# Mutating a minibinder against a Veronia DUF1428 domain-containing protein

Target sequence: MIYVDGLVTALPKELCQSYMDCINDSEPLVRKHGALKVVPVQDDRLEKYLEPEDLRADRNSIVLFWIIWPSHEIRRLGMASVLSDPRLDDMVNPSVFHGKRIEVTELDQYTCH

Starting binder: MKKEYKRKDRESIVEIKDDKLIIKTKFKDGRIQKIVIPLSFLREQLAKELGDPTFKSISVTEEFFDDGDIISVIFELQ

Co-folded model of the target and the binder:
């Protein structure tokens, strides 16, 4: 039975693409922890789901991404590993994200393997 | 349902009401952030990603990420 995490956060609009790039760059390591896929959602409607009542957050938007797991048990173990892996800190802690991208060679993973 | 999460620099209330996921965050400096996403949008986007999936059920759960500022919603598929 497939399990999917839908992960939601808000951050400055100018950082959203860099954060989505970070999510995509993190996929090989998240797959090494047992995930089938990691993919951000691209849909123009997302920004309107951040309510305008926040007068200081009109420069922000929403990033939503999926982590797809093959089973409940693999998700349970894999997500615990993801949350504790310092190489994935930028993906799971977007509040401290500064536009940095994960260097793939430092993750000891390649998409072809 | 309604859940409260307190973190070092913020508090969040997460609830599912009227077929919507609602995340309201109050920051230490007084900022308010409110995210309201229809569950139908979440289902639609997930269905697009998986091609033409056969859903057994979709459960929005209270299992959320750690002390970061990211919230996780879990979907269960056939």
């Amino acid at each position: 039975m497939i399990y999917v995490d839908g992960l939601v956060t808000a951050l400055p609009k100018e950082l959203c693409q860099s954060y989505m790039d970070c999510i995509n760059d993190s996929e090989p390591l998240v797959r090494k922890h047992g995930a089938l896929k990691v993919v951000p959602v691209q849909d123009d409607r997302l920004e309107k789901y951040l309510e305008p009542e926040d007068l200081r957050a009109d420069r922000n938007s929403i990033v939503l991404f999926w982590i797809i797991w093959p089973s409940h048990e693999i998700r349970r173990l894999g997500m615990a590993s993801v949350l504790s892996d310092p190489r994935l800190d930028d993906m799971v802690n977007p509040s401290v994200f500064h536009g940095k991208r994960i260097e793939v060679t430092e993750l000891d993973q390649y998409t072809c393997h | 349902m309604k859940k409260e999460y307190k973190r070092k620099d913020r508090e969040s209330i997460v609830e599912i009401k009227d077929d919507k996921l609602i995340i309201k965050t109050k920051f230490k400096d007084g900022r308010i952030q409110k995210i309201v996403i229809p569950l139908s949008f979440l289902r639609e986007q997930l269905a697009k990603e998986l091609g033409d999936p056969t859903f057994k059920s979709i459960s929005v759960t209270e299992e959320f990420f750690d002390d970061g500022d990211i919230i996780s919603v879990i979907f269960e598929l056939q």

All structures and binding effects here are computed predictions, not measurements.

## Q45W/I74W

Q: What do two tryptophans do for the binder?

A: Predicted affinity falls. W45 keeps the hydrogen bond to target D43, but W74 leaves target Y3 and R75 for a patch including L7, M79 and L83. The binder shifts, perhaps to accommodate the bulky rings.

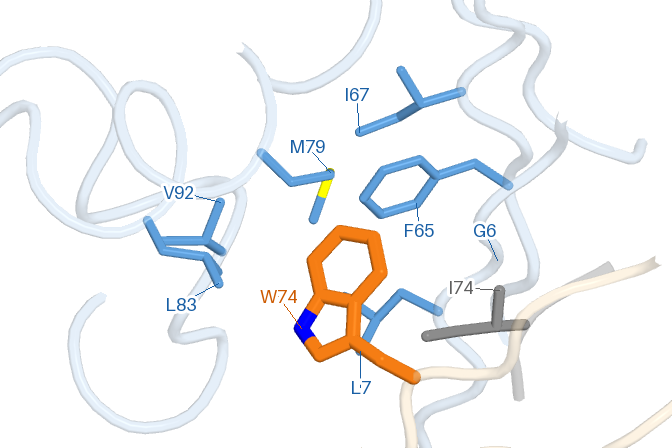
I74W near target L7, M79 and L83, with the old binder overlaid on the new pose (old side chain gray, new orange, target blue). Only one of the repeated predictions is pictured each time, with dashes for its possible hydrogen bonds; some don't hold up in repeat predictions, and the text doesn't count them.

## R31H/L46P/I71V

Q: How does R31H/L46P/I71V compare with the baseline, still the starting design?

A: It is predicted to bind worse. H31 removes a like-charge pairing with target R56, and V71 keeps its backbone bond to target V8. P46 still touches target V4 and W66, but proline may strain the binder's helix.

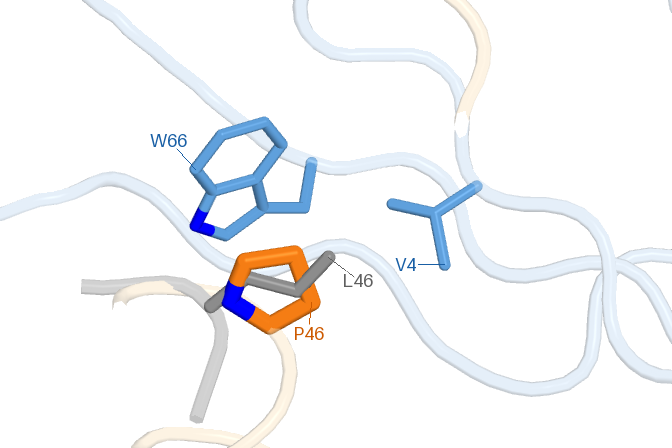
L46P beside target V4 and W66.

## Q45R/K56S

Q: And Q45R with K56S?

A: Predicted affinity barely moves, so the baseline stays. Binder R45 forms a salt bridge with target D43, possibly offset by the target's own R45 nearby. S56 lets go of target M1.

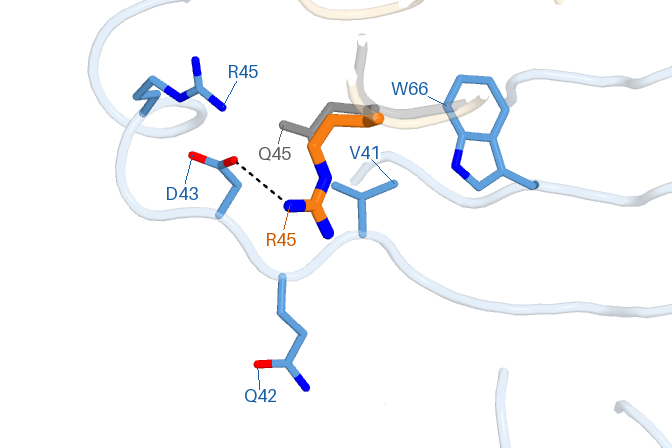
Q45R among target V41, D43 and R45.

## I35L/F41N/S72L

Q: Where does I35L/F41N/S72L lead?

A: Predicted affinity drops sharply. In the binder's helix, F41 lies against target D43, R45, L46 and Y49, whereas the small, polar N41 only grazes R45. L35 loses target V8, L72 swaps a hydrogen bond to target D5 for contact with M79, and the binder shifts. Lost hydrophobic packing is a plausible cause.

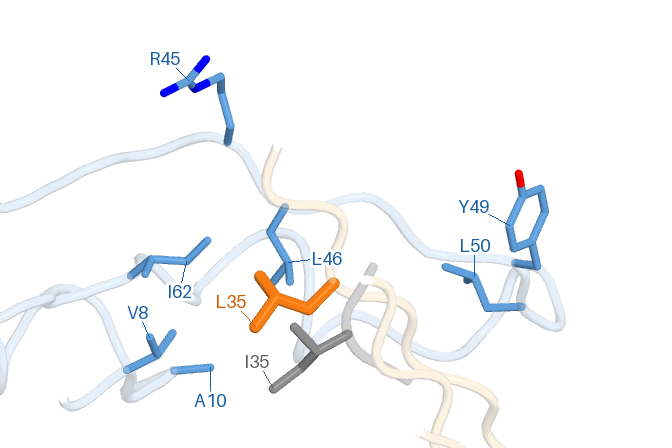
I35L near target V8 and I62.

## R31Y/I37Y

Q: What about tyrosines at strand positions 31 and 37?

A: The mutant is predicted to bind worse. Y31 rests against target R56, while Y37 trades target V8 and Y49 for L46, L64 and W66. The binder moves and its Q45 loses the bond to target D43, suggesting the rings fit awkwardly.

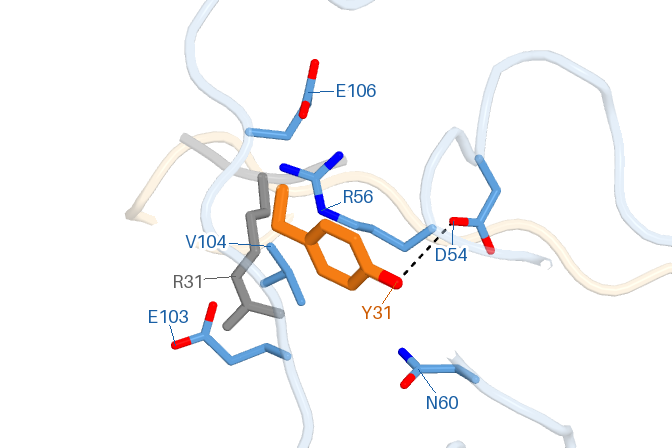
R31Y by target D54 and R56.

## L46V/E49K/V73I

Q: How does L46V/E49K/V73I fare?

A: Predicted affinity falls. E49K turns a salt bridge with target K37 into a meeting of positive charges, a likely penalty. The shorter V46 loses target V4, while I73 keeps its backbone bond to target G6.

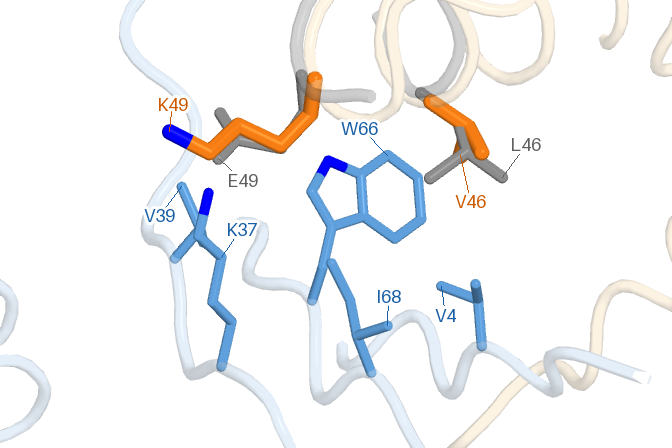
E49K and L46V facing target V4, K37, V39 and W66.

## I70Q/E76M

Q: What follows from I70Q/E76M?

A: Predicted binding is about the same, and neither mutation is kept. Q70 gives up packing on target L7, T9 and F65 but bonds to the S95 backbone, which may compensate. M76 touches target Y3 without the old hydrogen bond, and the pose shifts.

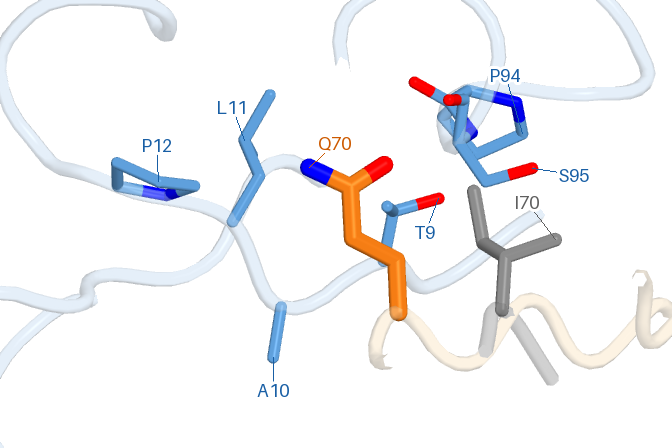
I70Q near target L11, P94 and S95, with the old binder overlaid on the new pose.

## K34R/E49K/F75S

Q: What happens when E49K comes with K34R and F75S?

A: This mutant is predicted to bind worse. R34 gains a salt bridge to target E51, but the one to target K37 disappears again. S75 keeps its backbone pairing yet lacks the ring that covered target W66. Either loss could outweigh the gain.

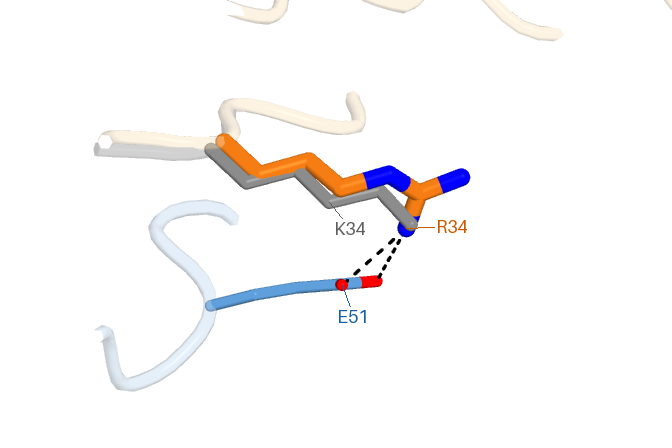
K34R next to target E51.

## L46I/D69G/I71F

Q: What is the effect of L46I/D69G/I71F?

A: Predicted affinity holds level, leaving the baseline in place. I46 preserves contact with target V4 and W66. G69 loses its bonds to target T9 and S95, and F71 its backbone bond to V8. Binder D67 picks up a bond to target S95, perhaps softening those losses.

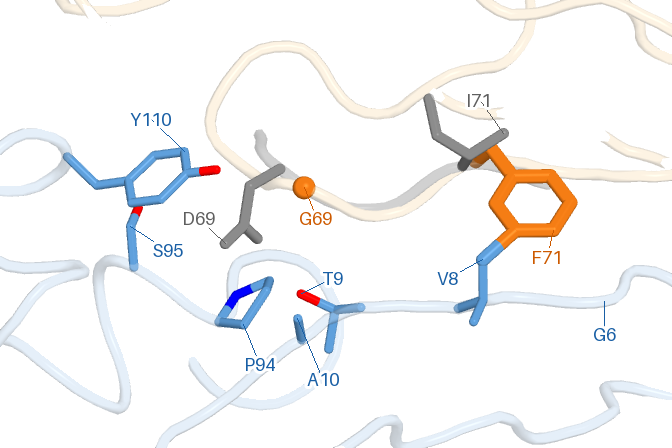
D69G and I71F near target V8, T9, P94 and S95.

## F65G/D66N/S72V

Q: How about F65G/D66N in a binder loop, plus S72V?

A: Predicted affinity rises, making this the new baseline. G65 trades side-chain packing for a backbone bond to target V92, and the previously unengaged position 66 now bonds to target N93. Glycine's flexibility may let the loop settle closer. V72, well suited to a strand, rests on target D5 and L7.

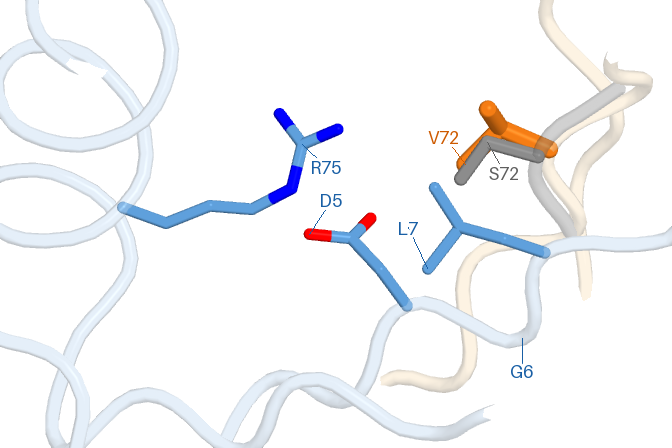
S72V beside target D5 and L7.

## F64I/D69E/I74T

Q: What does F64I/D69E/I74T do to that baseline?

A: It is predicted to bind better, and all three mutations carry forward. T74 hydrogen-bonds to target D5 and R75, so a small polar group seems to suit this charged spot. E69 retains the bonds to target T9 and S95, while I64 keeps only target L83 from phenylalanine's broader patch. No mutation can be credited alone.

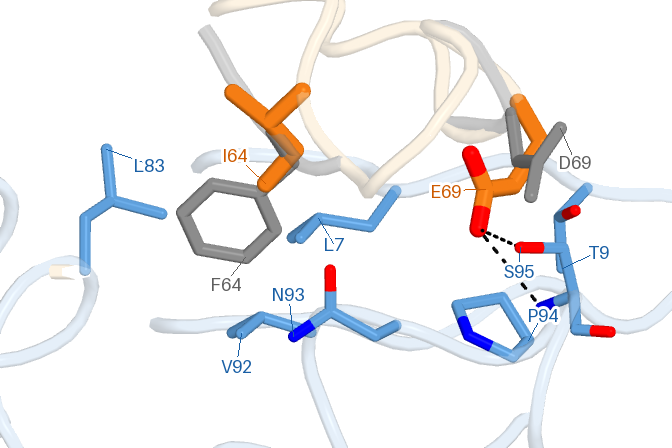
D69E and F64I near target T9, L83, P94 and S95.

## I64V/E76D

Q: What if positions 64 and 76 each lose a carbon?

A: The mutant is predicted to bind far worse. V64 still touches target L83, but D76 loses target M1 and the hydrogen bond to Y3. Binder E62 also loses its salt bridge to target R75. Since E76M shed the same M1 and Y3 interactions in a neutral mutant, those alone are an unconvincing explanation.

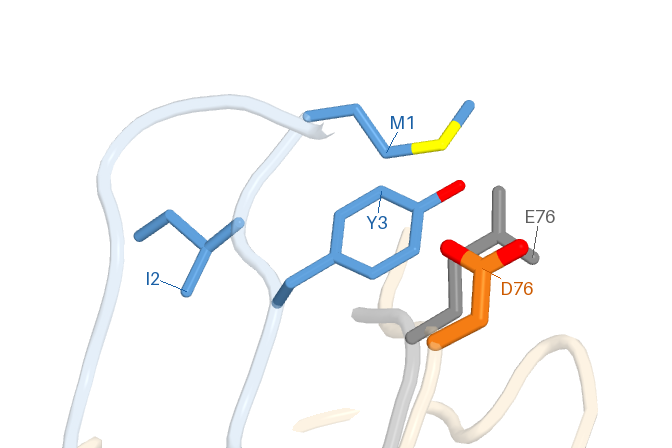
E76D by target M1, I2 and Y3.

## L21T/I37V/V73A

Q: And smaller side chains on three binder strands?

A: Predicted affinity falls steeply. V37 still meets target Y49 and A73 still pairs with target G6, while T21 and binder I23 lose touch with target V8. These modest changes hardly explain the drop; the binder's own core may be underpacked.

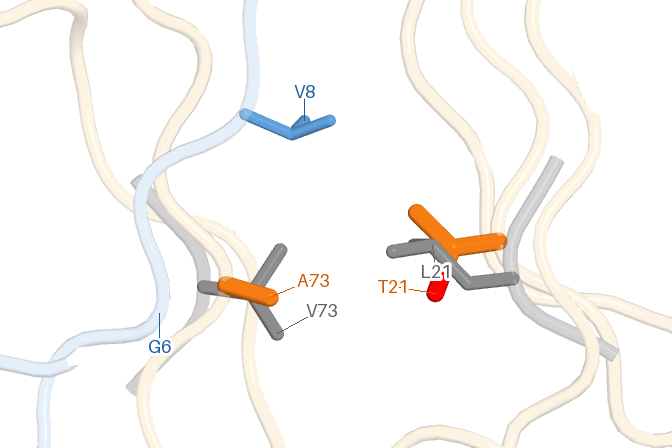
V73A and L21T near target G6 and V8.

## Q33L/E69L/T74W

Q: How do hydrophobic replacements at 33, 69 and 74 perform?

A: Predicted binding weakens. L33 only brushes target L50, L69 drops the bonds to target T9 and S95, and W74 those to D5 and R75. Binder E62's salt bridge goes too. D69G appeared tolerable, so the polar network around target R75 may matter more.

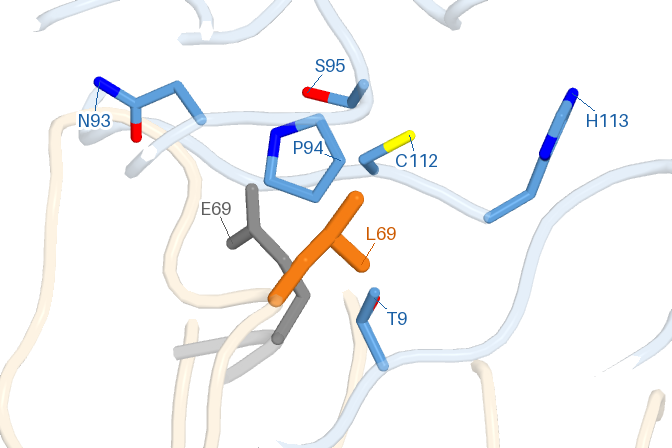
E69L near target T9, P94 and S95.

## Q33W/I37F/I64M

Q: What comes of Q33W/I37F/I64M?

A: It is predicted to bind worse. F37 adds target V8, L46 and I62, M64 adds target L7, M79 and V92, and W33 moves from target L50 to A10. The wider packing does not account for the decline, though crowding is possible.

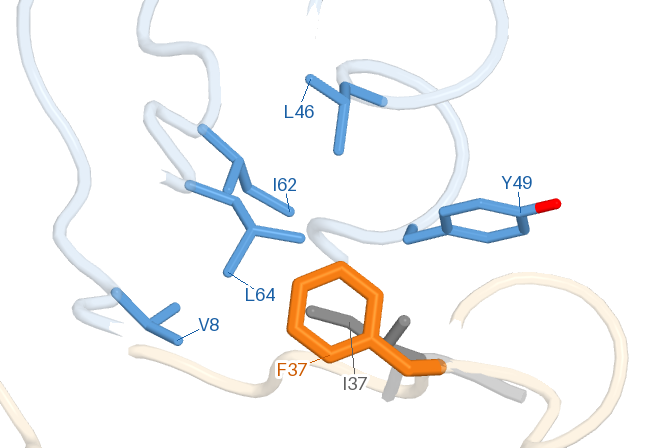
I37F among target V8, L46, Y49 and I62.

## K2R/T61D

Q: What does K2R/T61D change?

A: Predicted affinity rises, and both mutations are kept. Neither new residue holds a steady target contact, and position 61 loses its hydrogen bond to target R75. Binder N66 gains one to target S95. Aspartate may favor the positive R75 from a distance, but the contacts leave the cause unclear.

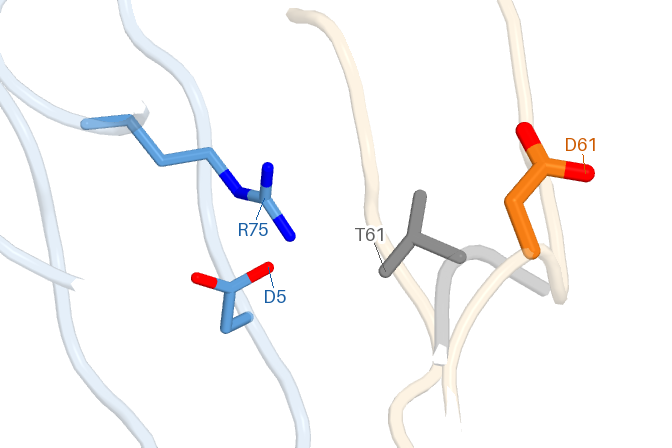
T61D near target D5 and R75.

## The overall best design

The best design carries K2R/T61D/F64I/F65G/D66N/D69E/S72V/I74T. It is predicted to bind far better than the start, with a confidently modelled interface.

Final binder: MRKEYKRKDRESIVEIKDDKLIIKTKFKDGRIQKIVIPLSFLREQLAKELGDPTFKSISVDEEIGNDGEIIVVTFELQ

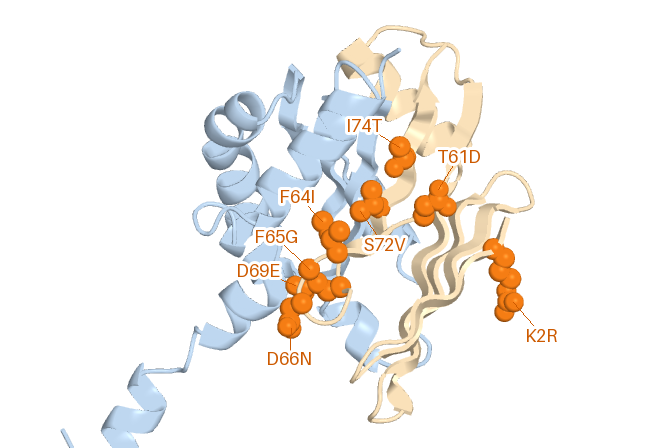
The final complex, with the target pale blue, the binder pale orange and the changed side chains as orange spheres.

## What this target wants

The predictions favor backbone pairing: binder I71, V73, F75 and L77 run along target V8, G6, V4 and I2, while binder K34 and V36 pair with target E51 and Y49.

Hydrophobic side chains carry the packing. The preferred set has binder I35 on target V8 and I62, I37 and F41 on target Y49, L42, L46 and F75 on target W66, and I64 on target L83.

Around them, the models favor acidic binder residues at 44, 49 and 62, facing target R45, K37 and R75. They also favor a small polar T74 by target D5 and R75, and a loop with G65, N66 and E69 against target N93 to S95.

Mutations always came in groups, so the cautions are inferences. The predictions argue against aromatics at binder position 37, tryptophan at 74, proline at 46, lysine at 49, and shrinking the hydrophobic side chains at 41, 73 or 75.